# Mutating a minibinder against a Gemmatimonas lipoprotein

The target, a Gemmatimonas lipoprotein or one domain of it: MTAATALLVACSSSGTAAGPADTPRSQSVRIGQVIQPTSGAPSFSLLSVDQDSRCPRSVVCVRMGDVDVTLGYRVGGGATVPFTLRWGAPPSDTVIAGTRVSLDSVTPWPETPGSRPPTEGYTAWLTLKAHP

The starting 90-residue minibinder: RKISLYDENGNELDYNLAQDPKTGKFYIFDRDEGQWIEVDPNNPDQRDVYEALRAIFASPDATAIVIAADGQFWIIFADGSVKRFKIVLN

The two are predicted to dock like this:
Amino acid sequence: MTAATALLVACSSSGTAAGPADTPRSQSVRIGQVIQPTSGAPSFSLLSVDQDSRCPRSVVCVRMGDVDVTLGYRVGGGATVPFTLRWGAPPSDTVIAGTRVSLDSVTPWPETPGSRPPTEGYTAWLTLKAHP
Amino acid sequence: RKISLYDENGNELDYNLAQDPKTGKFYIFDRDEGQWIEVDPNNPDQRDVYEALRAIFASPDATAIVIAADGQFWIIFADGSVKRFKIVLN
């Protein structure tokens, strides 16, 4: 069983992210990408990143901060349904139609208070695990 | 250092507070703006907030901050003591 890694996408000759063992791996998603753990599970997409209060690397903060990630899911050929996870505070995971979706990280980390990438510049890193 | 931010009813606030150690400037992550805002001590509407931030960052043993609806800031320290500020409303 070859487990590929990676993520990927339309140009995805990049193989599959699944590991053969019980160790799910983080997968990336950016605006315009859709990922799906298996053909029978929901597909997931990144819709927006907002409220990024994470402490920029150039300053000292009173707390580490958090960030809101709005994701979309589709079941079968259905419509995209939005839902929000948060990194840095709950909820950082949820169960969608038999898949547990966990928000592992959001990159890049902010450098300064005055600089924020556009939404297309963010990457959300997700773990997708079957949840009976 | 981790400092929790609360309103006077004990609800956790999503704000964050920062200081640039090189320039001494202060910033608030304002949830209504969805981004960091520099606090300008020359703006009369922000002067009391600036002074509260100065006190917060001068208090290395602070563990929590309460932001009351009447504009008071309470800094709570590890030993349980409290330091309060009053904001003059214009």

The site centred on a target loop running from Gln51 to Asp66, with Asp68, Arg86, Pro113 and Arg116 nearby. In the starting model, the binder's second strand lay along target Val60 to Arg63, joined to it by backbone hydrogen bonds. Every structure and binding effect here was computed, and none was measured. All mutations were in the binder, each set made on the best design so far.

## 1. Tyr15Val + Gln19Leu

With Tyr15Val + Gln19Leu, the binder's predicted hold on the target was essentially unchanged. Position 15 still hydrogen-bonded to target Arg63, and position 19 to target Val60. Both bonds used the binder's backbone, which probably explains why the side chains could be exchanged. The starting design stayed.

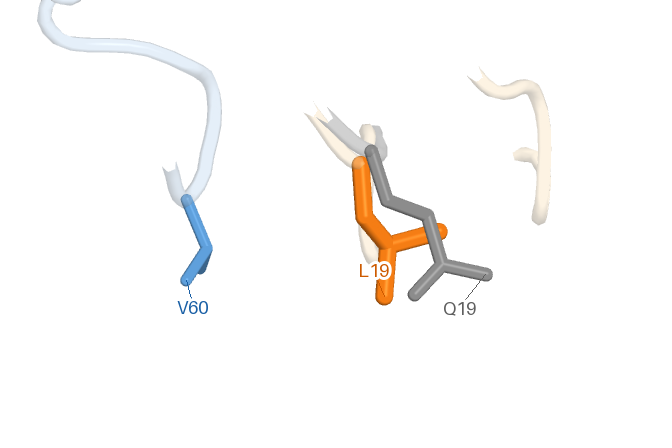
Gln19Leu beside target Val60, with the old side chain in gray, the new one in orange and target residues in blue. In every panel, a dashed line is a polar contact in that particular model; the description keeps to bonds found in a majority of the models.

## 2. Lys2Ile + Ala18Lys

The prediction for Lys2Ile + Ala18Lys was a large setback. Binder Lys2 had only grazed target Val62, whereas Ala18, in the second strand, had nestled against target Val59 and Cys61. A long, charged lysine may not fit there, but the variant could not be placed reliably on the target, leaving the cause uncertain. It was dropped.

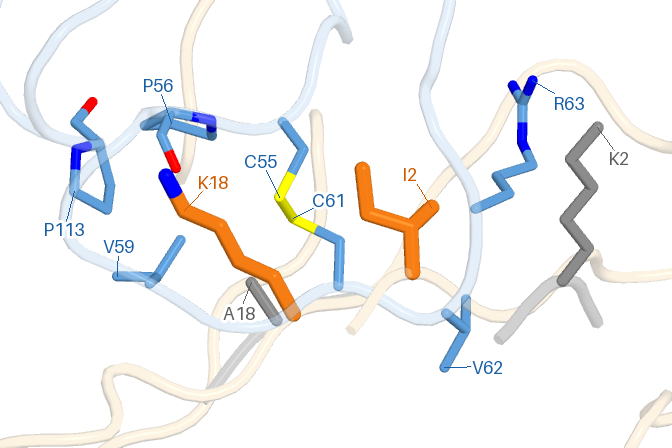
Ala18Lys and Lys2Ile, laid onto the earlier design's pose, near target Val59, Cys61 and Val62.

## 3. Leu17Ile + Gly34Ala + Phe57Pro

With Leu17Ile + Gly34Ala + Phe57Pro included, the binder was expected to underperform the starting design. Ile17 kept the contacts with target Val62, while Ala34 traded a backbone bond to target Arg116 for packing on target Gln51. Binder Phe57, in a helix, had covered target Val60, Cys61 and Val62; proline made no lasting contact. Losing that hydrophobic cover was a plausible cause, and the variant was discarded.

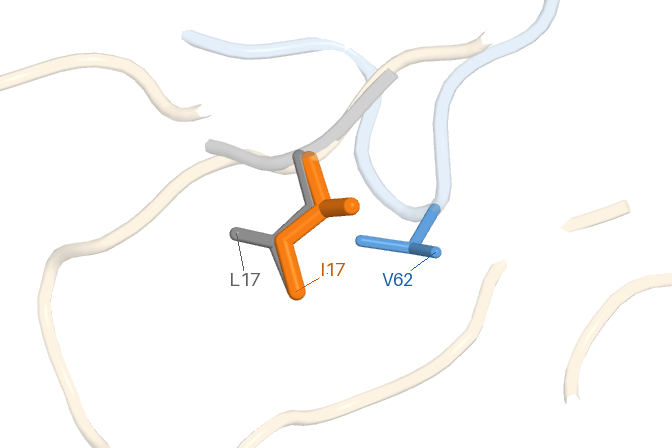
Leu17Ile beside target Val62.

## 4. Ile3Gly + Leu13Gln

In the model, Ile3Gly + Leu13Gln seemed to bind about as strongly as the starting design, which was retained. Glycine gave up Ile3's packing and backbone bond with target Val62, and position 13 merely brushed target Arg63 before and after. These loop positions appeared to be peripheral.

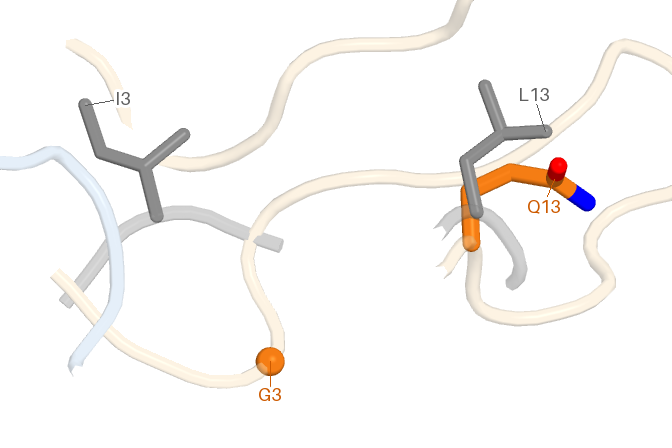
Ile3Gly and Leu13Gln, with the old binder laid onto the new pose and no target residue close enough to draw.

## 5. Ala18Trp + Gln19Val + Trp36Val

Ala18Trp + Gln19Val + Trp36Val was predicted to be a much worse binder and was rejected. No trustworthy complex emerged. Position 19 had already tolerated leucine, so suspicion fell on the other changes: tryptophan could crowd target Val59 and Cys61, while valine removed the broad ring that had rested on target Pro56 and Pro113.

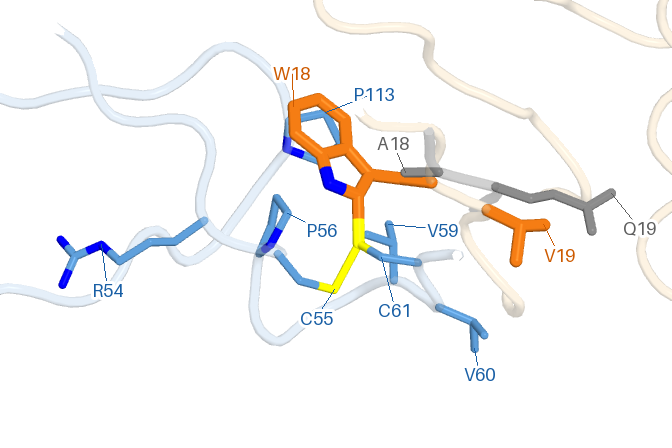
Ala18Trp and Gln19Val near target Pro56, Val59, Val60 and Cys61.

## 6. Asp14Arg + Leu17Phe

The modelled interaction of Asp14Arg + Leu17Phe gained strength, making it the best design so far. Binder Asp14 had formed a salt bridge with target Arg86 but sat near the like-charged target Asp66. Arginine reversed this, bridging to target Asp66 and Asp68 while lying against Arg86 despite their shared charge. Phe17 kept the backbone bond and packing with target Val62, now with a larger side chain. Either mutation could have supplied the gain.

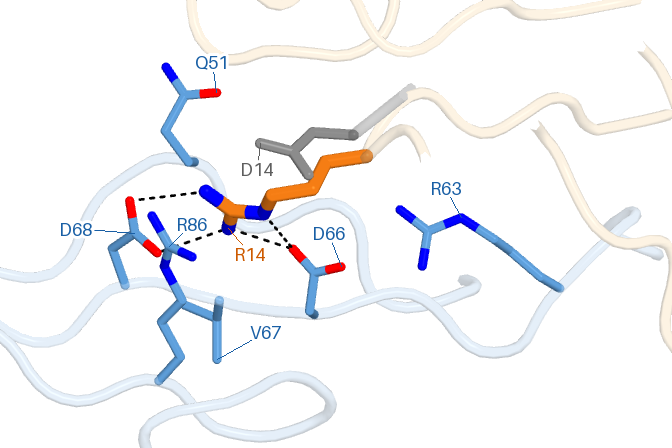
Asp14Arg among target Arg63, Asp66, Asp68 and Arg86.

## 7. Gln19Ile + Trp36Tyr

Gln19Ile + Trp36Tyr left the computed grip about the same and was not adopted. Ile19 preserved the backbone bond to target Val60. Tyr36 packed on target Ser53, Pro56 and Pro113, as tryptophan had, and added a hydrogen bond to the Ser53 backbone. Flat aromatic rings stack well on prolines, and either ring apparently served.

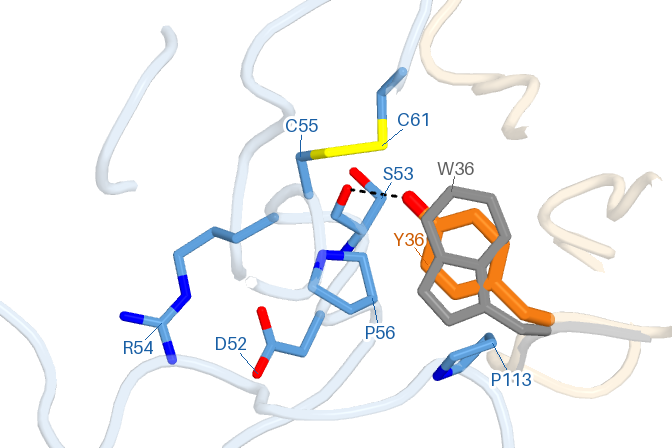
Trp36Tyr near target Ser53, Pro56 and Pro113.

## 8. Arg14Tyr + Asp20Met

Arg14Tyr + Asp20Met amounted to a neutral change in the prediction and was set aside. Tyr14 lost the salt bridges to target Asp66 and Asp68 but packed against target Arg86 and Ala89. Met20 added target Ser58 to the existing contact with Val59. Either the new packing compensated, or the salt bridges had contributed little.

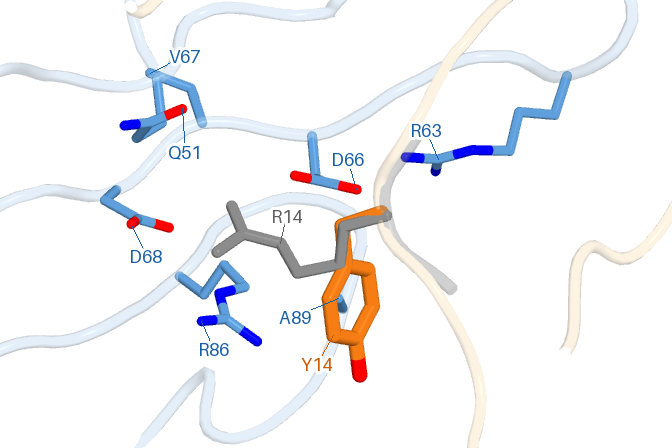
Arg14Tyr among target Asp66, Asp68, Arg86 and Ala89.

## 9. Tyr15Leu + Phe57Leu

Carrying Tyr15Leu + Phe57Leu, the binder was predicted to fall short of the best design so far, and it was dropped. Leu15 retained the backbone bond to target Arg63. Leu57 reached only target Val62, losing Val60 and Cys61. Since position 15 had tolerated valine, the smaller side chain at 57 was the likelier cause.

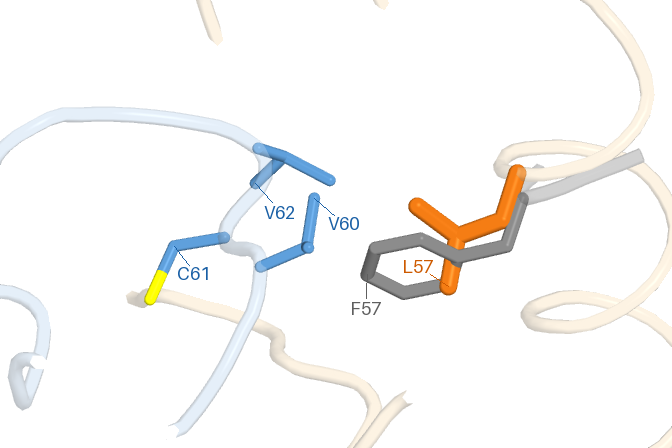
Phe57Leu beside target Val60, Cys61 and Val62.

## 10. Arg14Leu + Ala18Val + Tyr27Arg

Arg14Leu + Ala18Val + Tyr27Arg appeared, by computation, to bind far less strongly and was rejected. Leu14 lost the salt bridges, though tyrosine had done so without evident cost. Arg27 still touched target Pro113, and Val18 still met target Val59 and Cys61. The contacts did not explain so large a fall, but branched valine may have been too bulky at position 18.

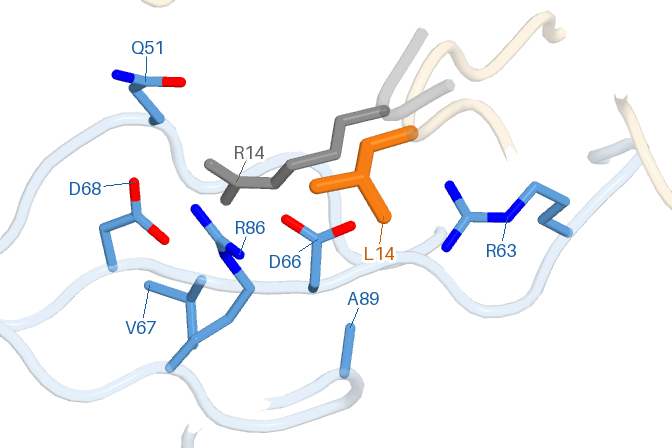
Arg14Leu near target Asp66, Asp68 and Arg86.

## 11. Tyr27Asp + Gly34Asn

Tyr27Asp + Gly34Asn was modelled as a probably neutral change and was not kept. Asp27 stayed against target Pro113, suggesting that this contact needed no ring. Asn34 preserved the backbone bond to target Arg116 and added a bond to the backbone of target Gln51, with no net benefit for the pair.

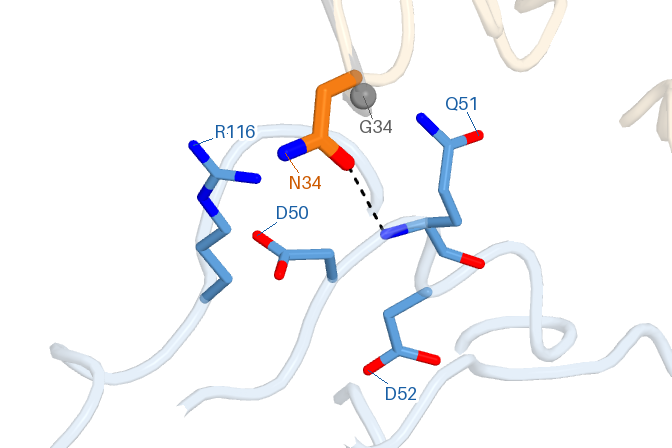
Gly34Asn near target Gln51 and Arg116.

## 12. Leu13Val + Phe29His + Phe57Val

The predicted interaction of Leu13Val + Phe29His + Phe57Val lost strength, so the variant was discarded. Position 13 stayed marginal. His29 maintained the packing on target Gln51, Asp52 and Ser53 and gained a hydrogen bond to the Asp52 backbone. Val57, however, lost steady contact with the target, again pointing to a need for phenylalanine's reach.

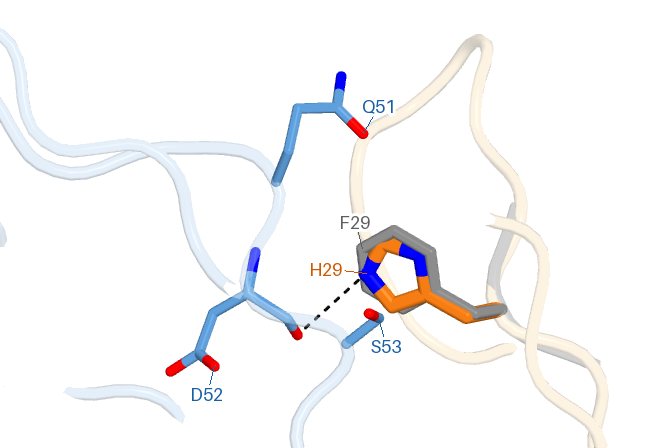
Phe29His against target Gln51, Asp52 and Ser53.

## 13. Arg1Met + Tyr15Gln + Ala64Ser

With Arg1Met + Tyr15Gln + Ala64Ser, the predicted hold tightened, and this became the best design so far. Binder Arg1 had only skimmed target Cys61 and Val62, whereas methionine settled against both. Gln15 kept the backbone bond to target Arg63, and binder position 64 made no steady contact in either form. A flexible, nonpolar side chain meeting a hydrophobic patch was the most visible explanation, though Met1 was never tested alone.

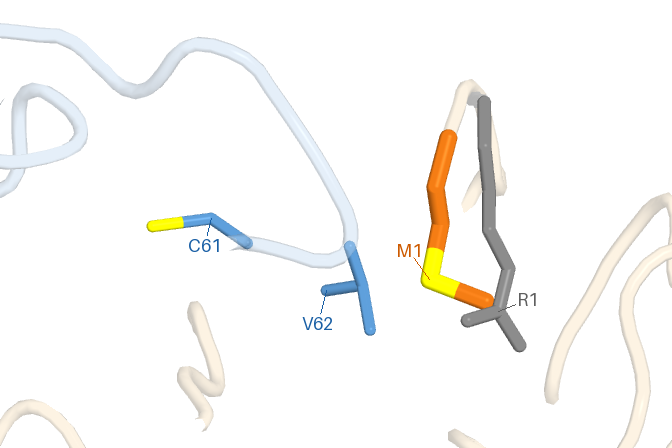
Arg1Met beside target Cys61 and Val62.

## 14. Leu13Ile + Phe17Leu + Phe29Asp

Leu13Ile + Phe17Leu + Phe29Asp came out as a predicted setback and was dropped. Ile13 lost an already faint contact, and Leu17 still met target Val62. Asp29 gave up the ring's packing on target Gln51 to Ser53, barely reaching Ser53, and put a negative charge in the neighbourhood of target Asp52. Removing either aromatic ring could have been responsible.

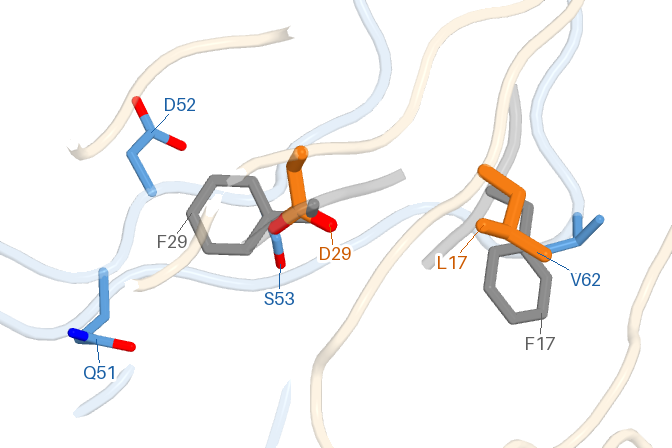
Phe17Leu and Phe29Asp with target Gln51, Asp52, Ser53 and Val62.

## 15. Leu5His + Leu13Ala + Phe17Leu

With Leu5His + Leu13Ala + Phe17Leu present, the binder was expected to trail the best design so far, which stayed. His5 added target Val62 to its contact with Arg63, and the Ala13 backbone bonded to Arg63. Leu17 kept its contacts, but binder Met1 lost its packing on target Val62, and Ile3 its backbone bond there. Both returns to Leu17 had now accompanied a decline, suggesting that phenylalanine suited this spot better.

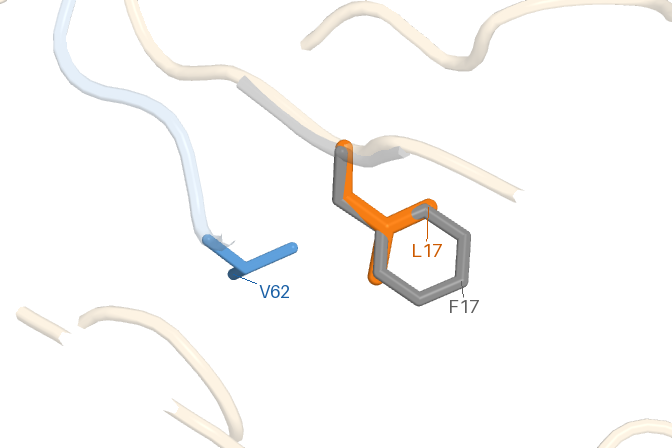
Phe17Leu next to target Val62.

## 16. Ala18Gly + Tyr27Asn + Arg31Met

Ala18Gly + Tyr27Asn + Arg31Met seemed in the model to bind about as strongly as the best design so far and did not replace it. Gly18 only lightly touched target Val59 to Cys61, and Asn27 remained on target Pro113. Met31 kept a backbone bond to target Gln51 but lost arginine's other bonds to target Gln51 and Ser53 and its salt bridge with target Asp66. Those polar contacts looked dispensable, and position 18 evidently tolerated shrinking.

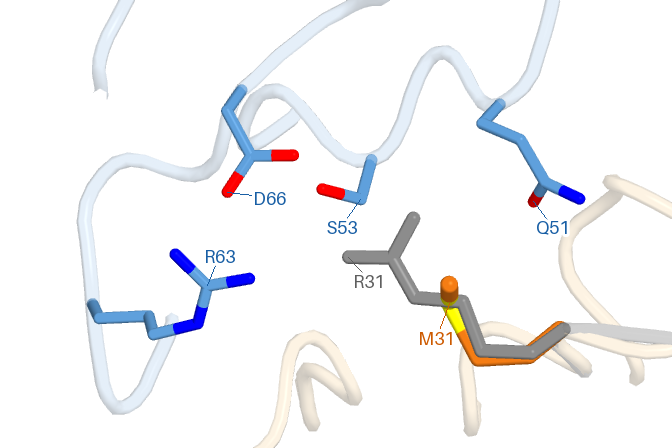
Arg31Met near target Gln51, Ser53 and Asp66.

## 17. Met1Trp + Arg14Glu + Ala18Phe

Met1Trp + Arg14Glu + Ala18Phe was computed to be a far worse binder and was rejected. Without a dependable pose, the cause could only be inferred. Tryptophan enlarged the residue beside target Cys61 and Val62, and glutamate could repel target Asp66 and Asp68. Phe18 fitted the clearest pattern, since every enlargement of Ala18 had accompanied a large predicted loss.

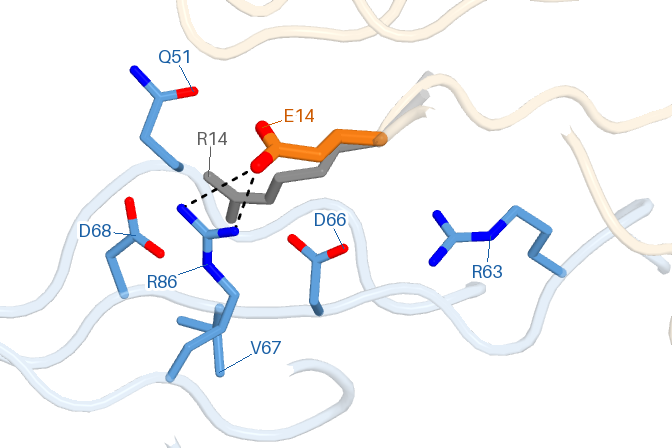
Arg14Glu near target Asp66, Asp68 and Arg86.

## What this target wants from a binder

The best design overall was variant 13, which carried Arg1Met + Asp14Arg + Tyr15Gln + Leu17Phe + Ala64Ser. It was predicted to bind better than the start, with a confidently modelled interface.

Its sequence: MKISLYDENGNELRQNFAQDPKTGKFYIFDRDEGQWIEVDPNNPDQRDVYEALRAIFASPDATSIVIAADGQFWIIFADGSVKRFKIVLN

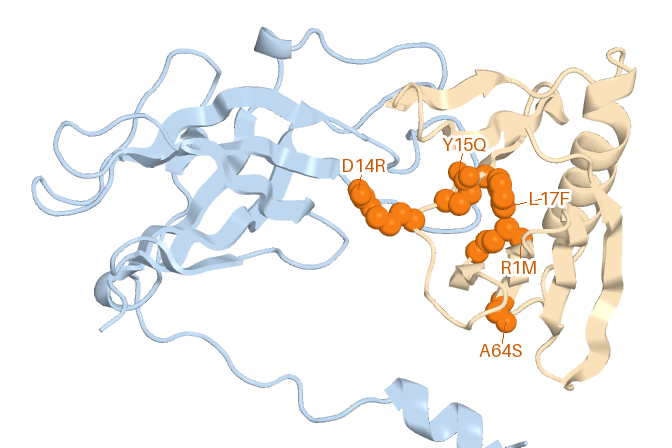
The final complex, with the target in pale blue, the binder in pale orange and side chains that differ from the start as orange spheres.

Because mutations always came in groups, each preference was an inference. The predictions favored a binder strand paired with target Val60 and Val62 through the backbones of positions 19 and 17, with glycine or alanine between them at 18. They favored hydrophobic cover over target Val60 to Val62 from Phe57, Phe17 and possibly Met1. An aromatic ring seemed to suit binder position 36, against target Pro56 and Pro113, and position 29, against target Gln51 to Ser53. At binder position 14, arginine complemented target Asp66 and Asp68, although tyrosine was also tolerated.

Binder positions 3, 15, 19, 27 and 31 accepted other side chains, and added hydrogen bonds did not reliably help. Above all, the predictions argued against anything larger than alanine at 18 or any of the smaller replacements tried for Phe57, and more tentatively against acidic residues at 14 and 29.